A leucine near the C-terminus of FliW, a flagellar assembly factor from Kineococcus, touches two helices of the starting design, a 72-residue minibinder. The rest of this target's site consists of strands and loops bearing hydrophobic and charged side chains. Every structure here, and every gain, loss or lack of change, is estimated by computation rather than measured.

FliW target: MTDLSVTTRAIEFVAPLMGFAEQTTFHLLPLDEEGTLSSLRAADGSGVRLVVVAPGRFFPDYAPRVDDEVVHALDLQDASEAVVLNVVNIGDDPATATVNLLAPIVVNQRTLRAAQVVLAGTELPLRAPLLVA

Starting binder: MPKEVLLRLKIALILAREAGYSPEKRLEAAAALYAMESSGEGRVTREQIREYAEEIKRDPELRRFVEEALRQ

The two are predicted to dock like this:
Amino acid sequence: MTDLSVTTRAIEFVAPLMGFAEQTTFHLLPLDEEGTLSSLRAADGSGVRLVVVAPGRFFPDYAPRVDDEVVHALDLQDASEAVVLNVVNIGDDPATATVNLLAPIVVNQRTLRAAQVVLAGTELPLRAPLLVA
Amino acid sequence: MPKEVLLRLKIALILAREAGYSPEKRLEAAAALYAMESSGEGRVTREQIREYAEEIKRDPELRRFVEEALRQ
């Protein structure tokens, strides 16, 4: 199984991340041995970076649906190609960090194409507590 | 020590590092999380944080785990 955190290939966003209109190419760098947290760092030398979390250990019932437009845009040919990552907002206090569950990042691990998808019409939180129950 | 608590402490230490905290401040963040988990309270005092920081240091598994995370 190919782990996104060990690839040297750049991740290409098919549309800019919310808040970062000028950056579409990023590298994913693990922040821990298991790859639970990663840095998503712009490849353009601007210093833009985000912290992202793999949601499964913290949100086991989280199963975002990917609509047909996203499947097509990312060239997803099988569900197993999709990797879900969520942006972490550290804020003022790391103990109270939150996760954006409303707008996951979906990466095709085969093509390395990615998109941030707003799950409109759901009640998923924009700021879900990560560490504090 | 429950695995889910260790995971949360590890993540708190990593996030504190990414936010630019000193090693001491990273330990305080982990201690604050541990105190909130242990008390069931959503906020804790500075004295509680110190008490839980000392508890982390006294527990050999927690101490080793925190020390490894702080060396980064």

Each variant makes substitutions in the binder and is compared with the reference, the best design up to that point.

## Position 15

What does L15Y do in the binder's first helix? It is predicted to bind far worse. L15 rests against target L37, V88 and I90, whereas the tyrosine variant has no reliable placement. This hydrophobic patch probably accommodates a large, polar-tipped ring poorly.

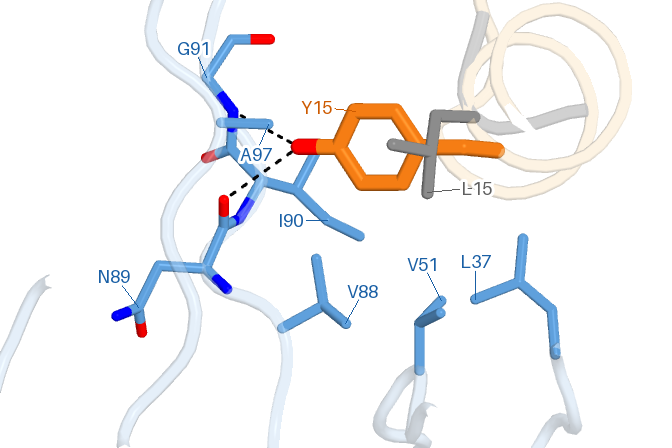
L15Y near target L37, V88 and I90, with the old side chain gray, the new one orange and target residues blue. The close-ups each come from a single predicted structure, whose polar contacts are dashed; the description keeps to bonds found in a majority of the models.

## Position 14

How does the neighboring I14Y fare? The predicted effect is negative. I14 lies against target L31, D32 and L37, and with tyrosine the binder's position becomes uncertain. A compact aliphatic side chain may fit here better than a ring.

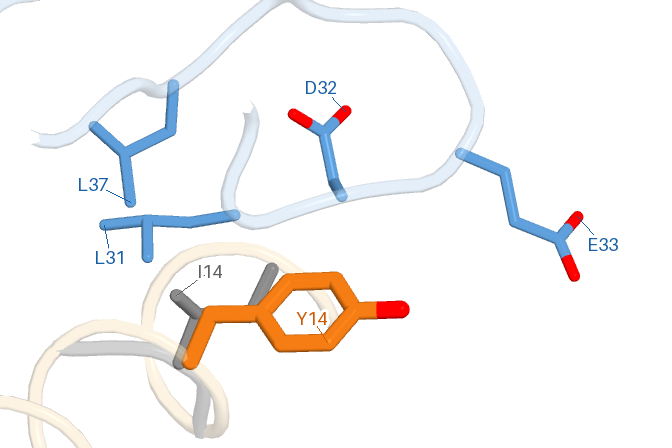
I14Y beside target L31, D32 and L37.

## Positions 8, 12, 15 and 19

What comes of R8L+A12P+L15D+A19V? The predicted effect is strongly negative. In the reference, R8 meets target L131, L15 occupies its hydrophobic patch, and both alanines only graze FliW. No dependable complex emerges. Proline could disrupt the helix and aspartate could bury a charge, but neither is tested alone.

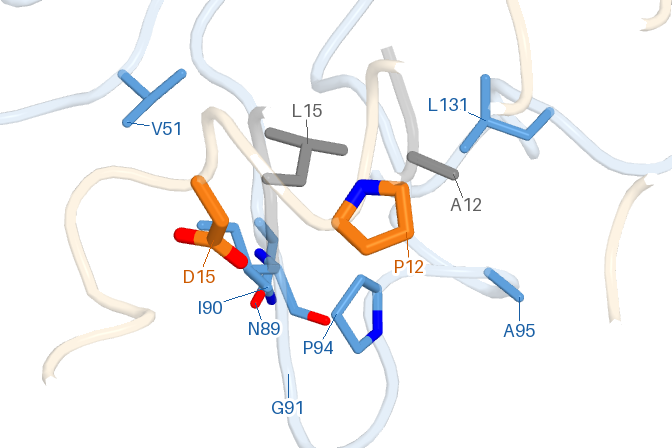
L15D and A12P laid onto the earlier design's pose, near target I90, P94 and L131.

## Positions 7, 12, 18 and 36

And L7F+A12M+E18R+M36Q? This variant is predicted to bind worse. Binder L7 touches target R57 and F58, while A12 and M36 are marginal. E18 contacts target L31 and V51, and holds R49 through a salt bridge and a backbone hydrogen bond. The new arrangement is uncertain, but E18R, which would pair two positive charges, is a plausible cause.

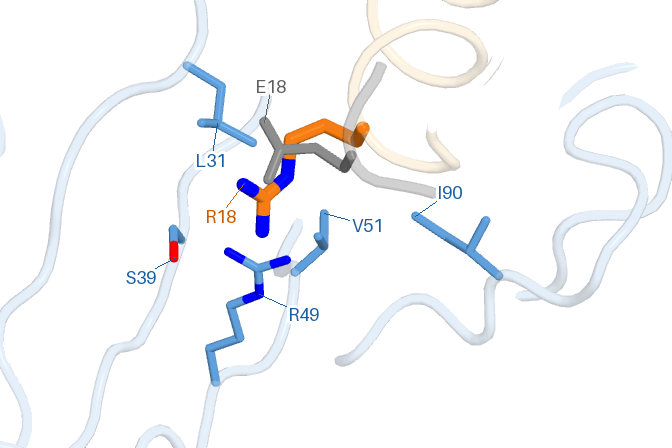
E18R near target L31, R49 and V51.

## Positions 7, 11, 17 and 18

What happens with L7I+I11T+R17I+E18Q? It too is predicted to bind worse. Binder I11 nestles among target T36, L37, F58 and L131, whereas R17 only brushes L31. Threonine offers less hydrophobic surface, and glutamine cannot form E18's salt bridge. Either could matter, though the variant yields no trustworthy structure.

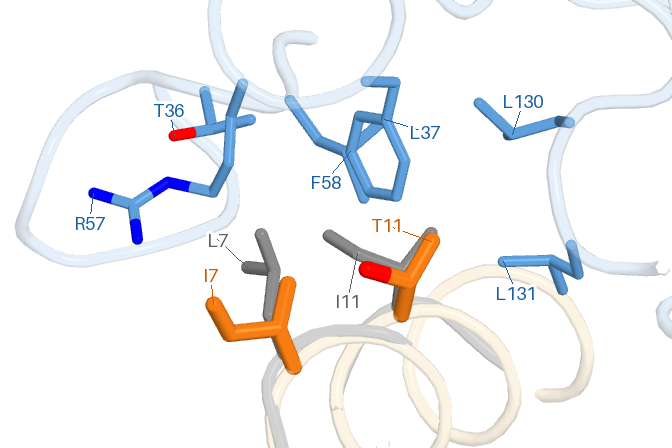
I11T and L7I near target T36, L37, R57, F58 and L131.

## Positions 10 and 15

Where does K10E+L15F lead? To a negative predicted effect. Binder K10 forms a salt bridge with target E34, so glutamate could repel, and phenylalanine may crowd the space that L15 fills. The modelled placement is too doubtful to tell.

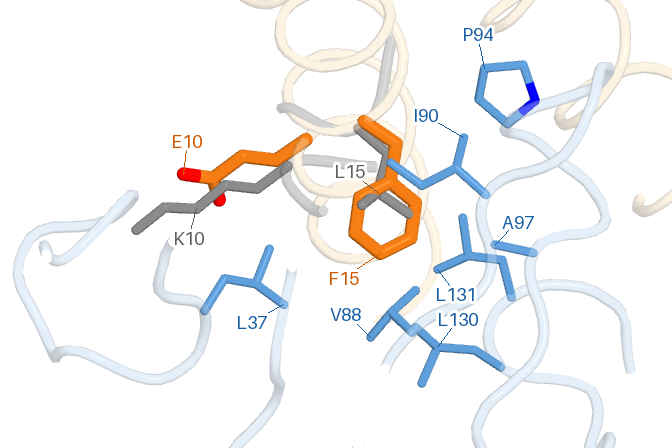
L15F and K10E, with target L37, V88 and I90 among the residues drawn.

## Positions 14 and 37

How does I14H+E37L compare? It is predicted to bind much worse. Histidine replaces the isoleucine beside target L31 and L37, while binder E37, in the second helix, only skims target L131. No convincing complex forms. The earlier tyrosine result points toward the ring at position 14, without proving it responsible.

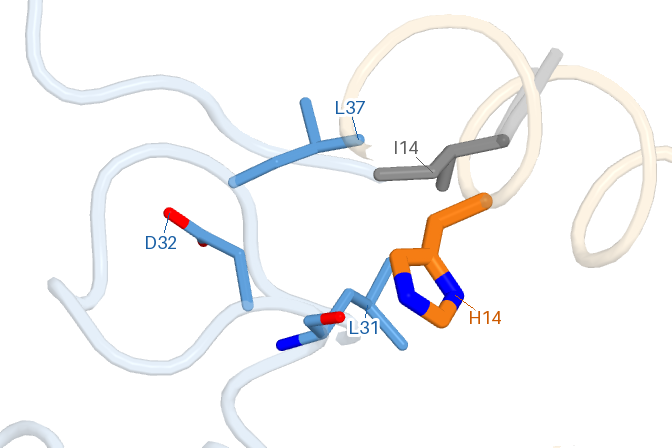
I14H beside target L31, D32 and L37.

## Position 7

What does L7F do alone? It is predicted to bind better and becomes the reference. Phenylalanine keeps leucine's contacts with target R57 and F58 and adds T36, while binder E4 gains a salt bridge to R57. The broad ring seems to cover this surface more fully, suggesting that the earlier combination containing L7F suffered from its other substitutions.

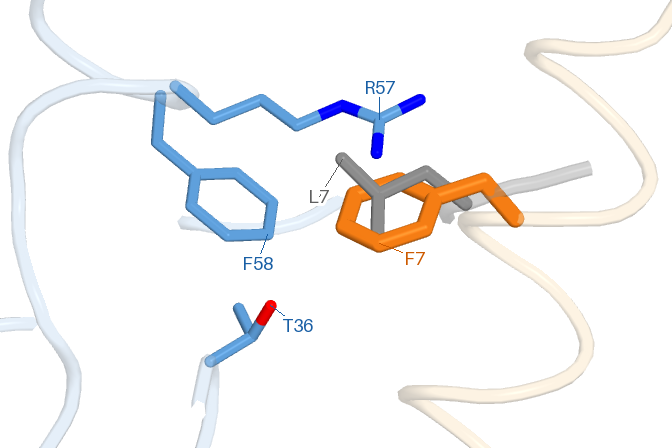
L7F beside target T36, R57 and F58.

## Position 7 again

What about F7R? The predicted effect is negative, so F7 stays. Arginine still touches target R57 but loses T36 and F58, and binder E4's salt bridge disappears. Reduced hydrophobic contact and neighboring positive charges probably both contribute.

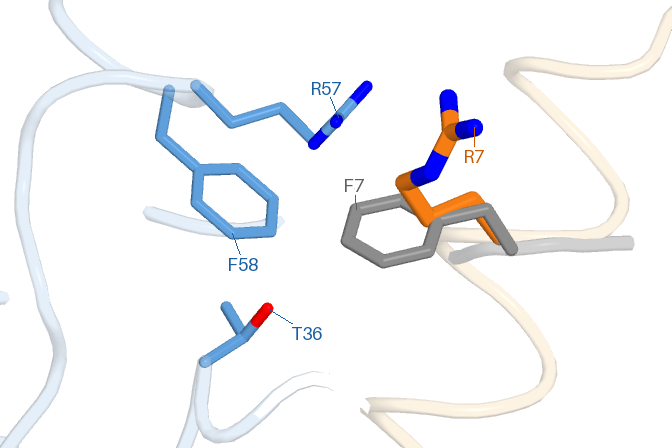
F7R beside target T36, R57 and F58.

## Positions 8 and 21

How does R8Q+Y21H turn out? It is predicted to bind worse. Both positions keep their packing, 8 against target L131 and 21, in a binder loop, against target P94. Position 8's hydrogen bond moves from the backbone of target L131 to that of V132, and Y21's bond to the target D92 backbone is lost. The substitutions' separate effects are unknown.

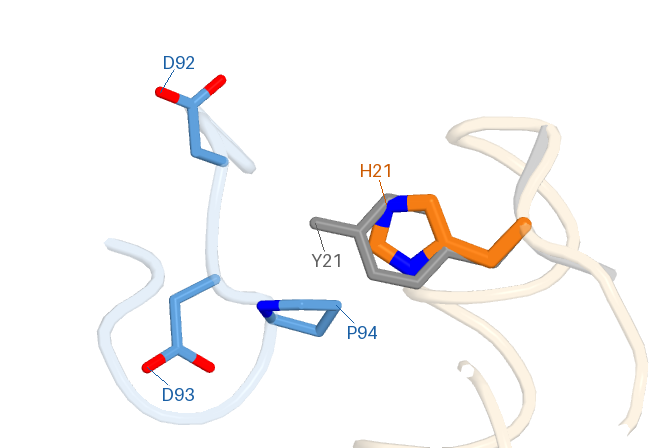
Y21H near target D92, D93 and P94.

## Position 16

What follows from A16I? A large negative predicted effect. Binder A16 sits against target P94, and with isoleucine the binder cannot be placed reliably. There is probably too little room for a branched side chain.

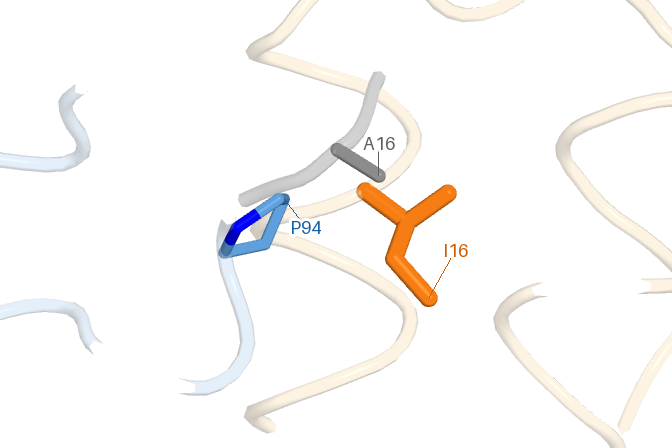
A16I beside target P94.

## Position 42

What does G42A change in a binder loop? The predicted effect is positive, and the variant becomes the reference. Glycine has no lasting target contact, and alanine only brushes target V132. That hardly explains the gain, although alanine might also stiffen the loop.

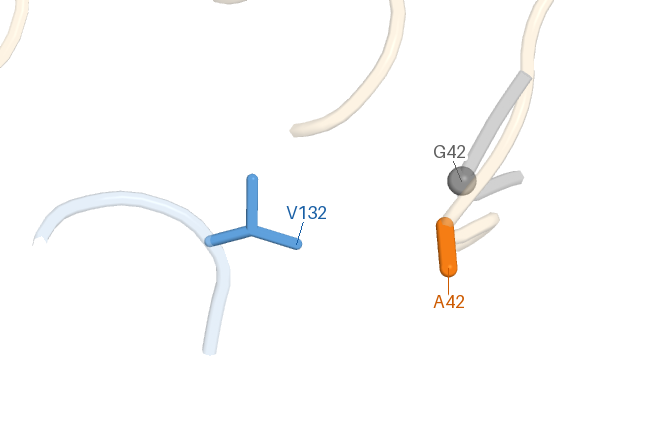
G42A near target V132.

## Position 26

How does R26Q fare in the second helix? It is predicted to bind worse. Neither side chain touches FliW consistently, so the contacts offer no explanation.

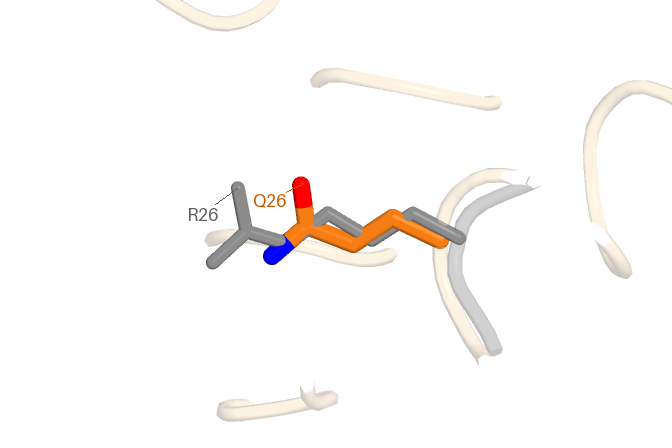
R26Q, with no target residue close enough to draw.

## Position 9

And L9I, in the first helix? Its predicted effect is negative. Neither residue keeps contact with FliW. Isoleucine's branching near the backbone may suit the helix less well, but that is conjecture.

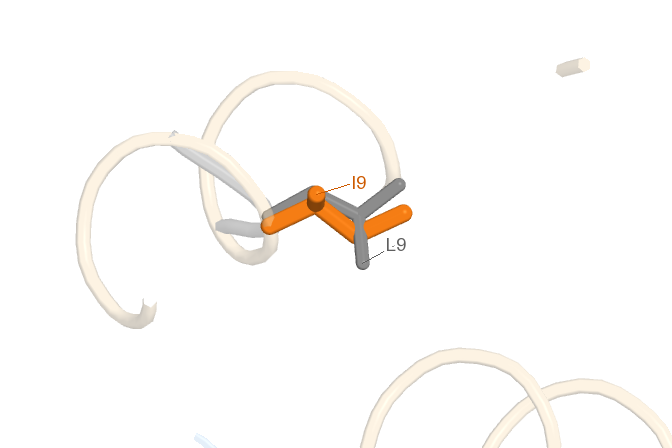
L9I, with no target residue within drawing range.

## Position 13

What does the same exchange do as L13I? It is predicted to bind about equally well, and the reference stays. Neither side chain engages FliW steadily. Elsewhere, binder I14 gains target D32 and binder L33 gains target V132, while binder I11 loses target T36, with no evident net benefit.

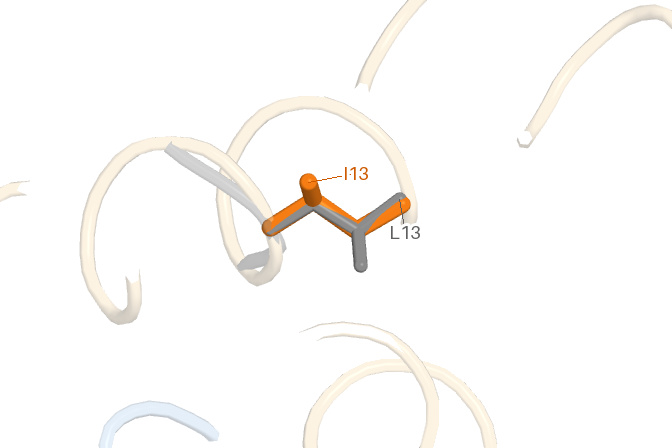
L13I, with no target residue near enough to show.

## Positions 33 and 37

What is the effect of L33V+E37L in the second helix? The pair is predicted to bind better and is carried forward. Valine retains leucine's contact with target L131 and adds A95, while the new leucine settles against target V132, a plausible hydrophobic match. Binder R8 and I14 pick up target F58 and D32 respectively, while binder L15 and A19 lose target V88 and I90. Neither substitution can take sole credit.

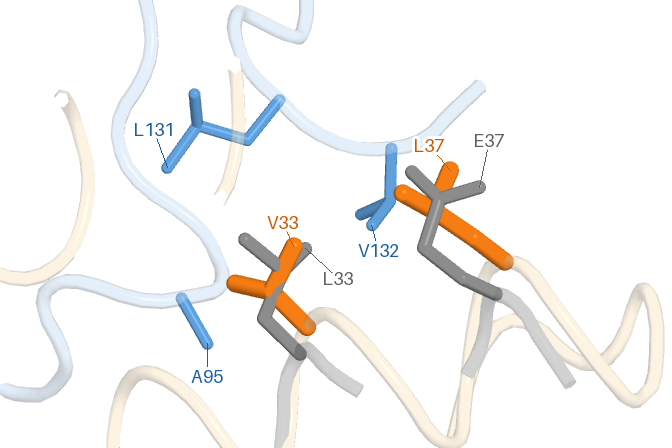
L33V and E37L near target A95, L131 and V132.

## Positions 21, 27, 45 and 69

What results from Y21F+L27F+T45S+A69V? The predicted effect is positive, and all four are kept. Phenylalanine 21 stays against target P94 but lacks the hydroxyl that bonded to the target D92 backbone, so that bond appears dispensable here. The other positions have no sustained target contact before or after, leaving the gain unexplained.

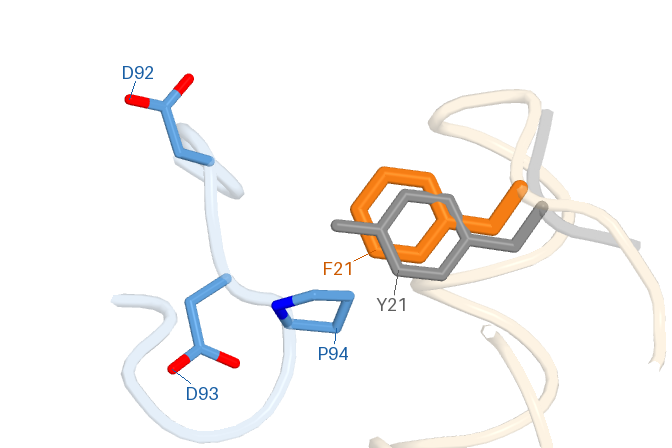
Y21F near target D92, D93 and P94.

## What the predictions favor

The best design overall carries L7F+Y21F+L27F+L33V+E37L+G42A+T45S+A69V. It is predicted to bind far better than the start, with a confidently modelled interface.

Final binder: MPKEVLFRLKIALILAREAGFSPEKRFEAAAAVYAMLSSGEARVSREQIREYAEEIKRDPELRRFVEEVLRQ

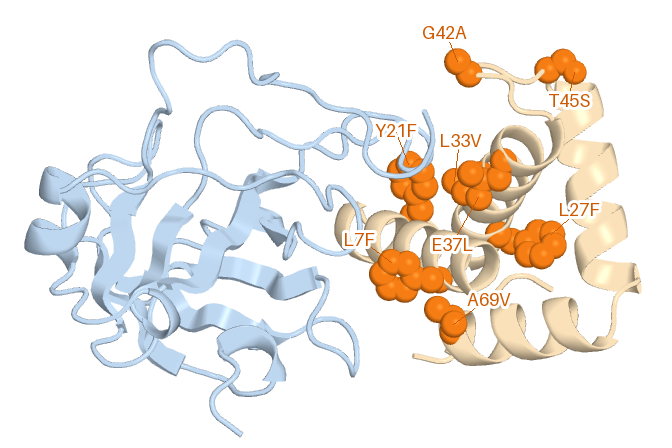
The final complex, with the target pale blue, the binder pale orange and side chains that differ from the start as orange spheres.

The predictions favor a hydrophobic face on the binder's first helix: phenylalanine at 7 against target T36, R57 and F58, aliphatic I11, I14 and L15 around target L37, and a small alanine at 16 against target P94. Binder F21 also covers that proline, while V33, M36 and L37 of the second helix line target A95, L131 and V132.

Charged residues border this face in the final model. Binder E4 and E18 pair with target R57 and R49, binder K10 now pairs with target E33, and binder R8 hydrogen-bonds to the backbone of target L130 and L131. Their individual importance is untested.

The predictions argue against rings at 14 or 15, added bulk at 16 and positive charge at 7. Less certainly, they discourage a polar residue at 11 and charge reversals at 10 or 18. Even away from the interface, binder L9 and R26 appear worth keeping.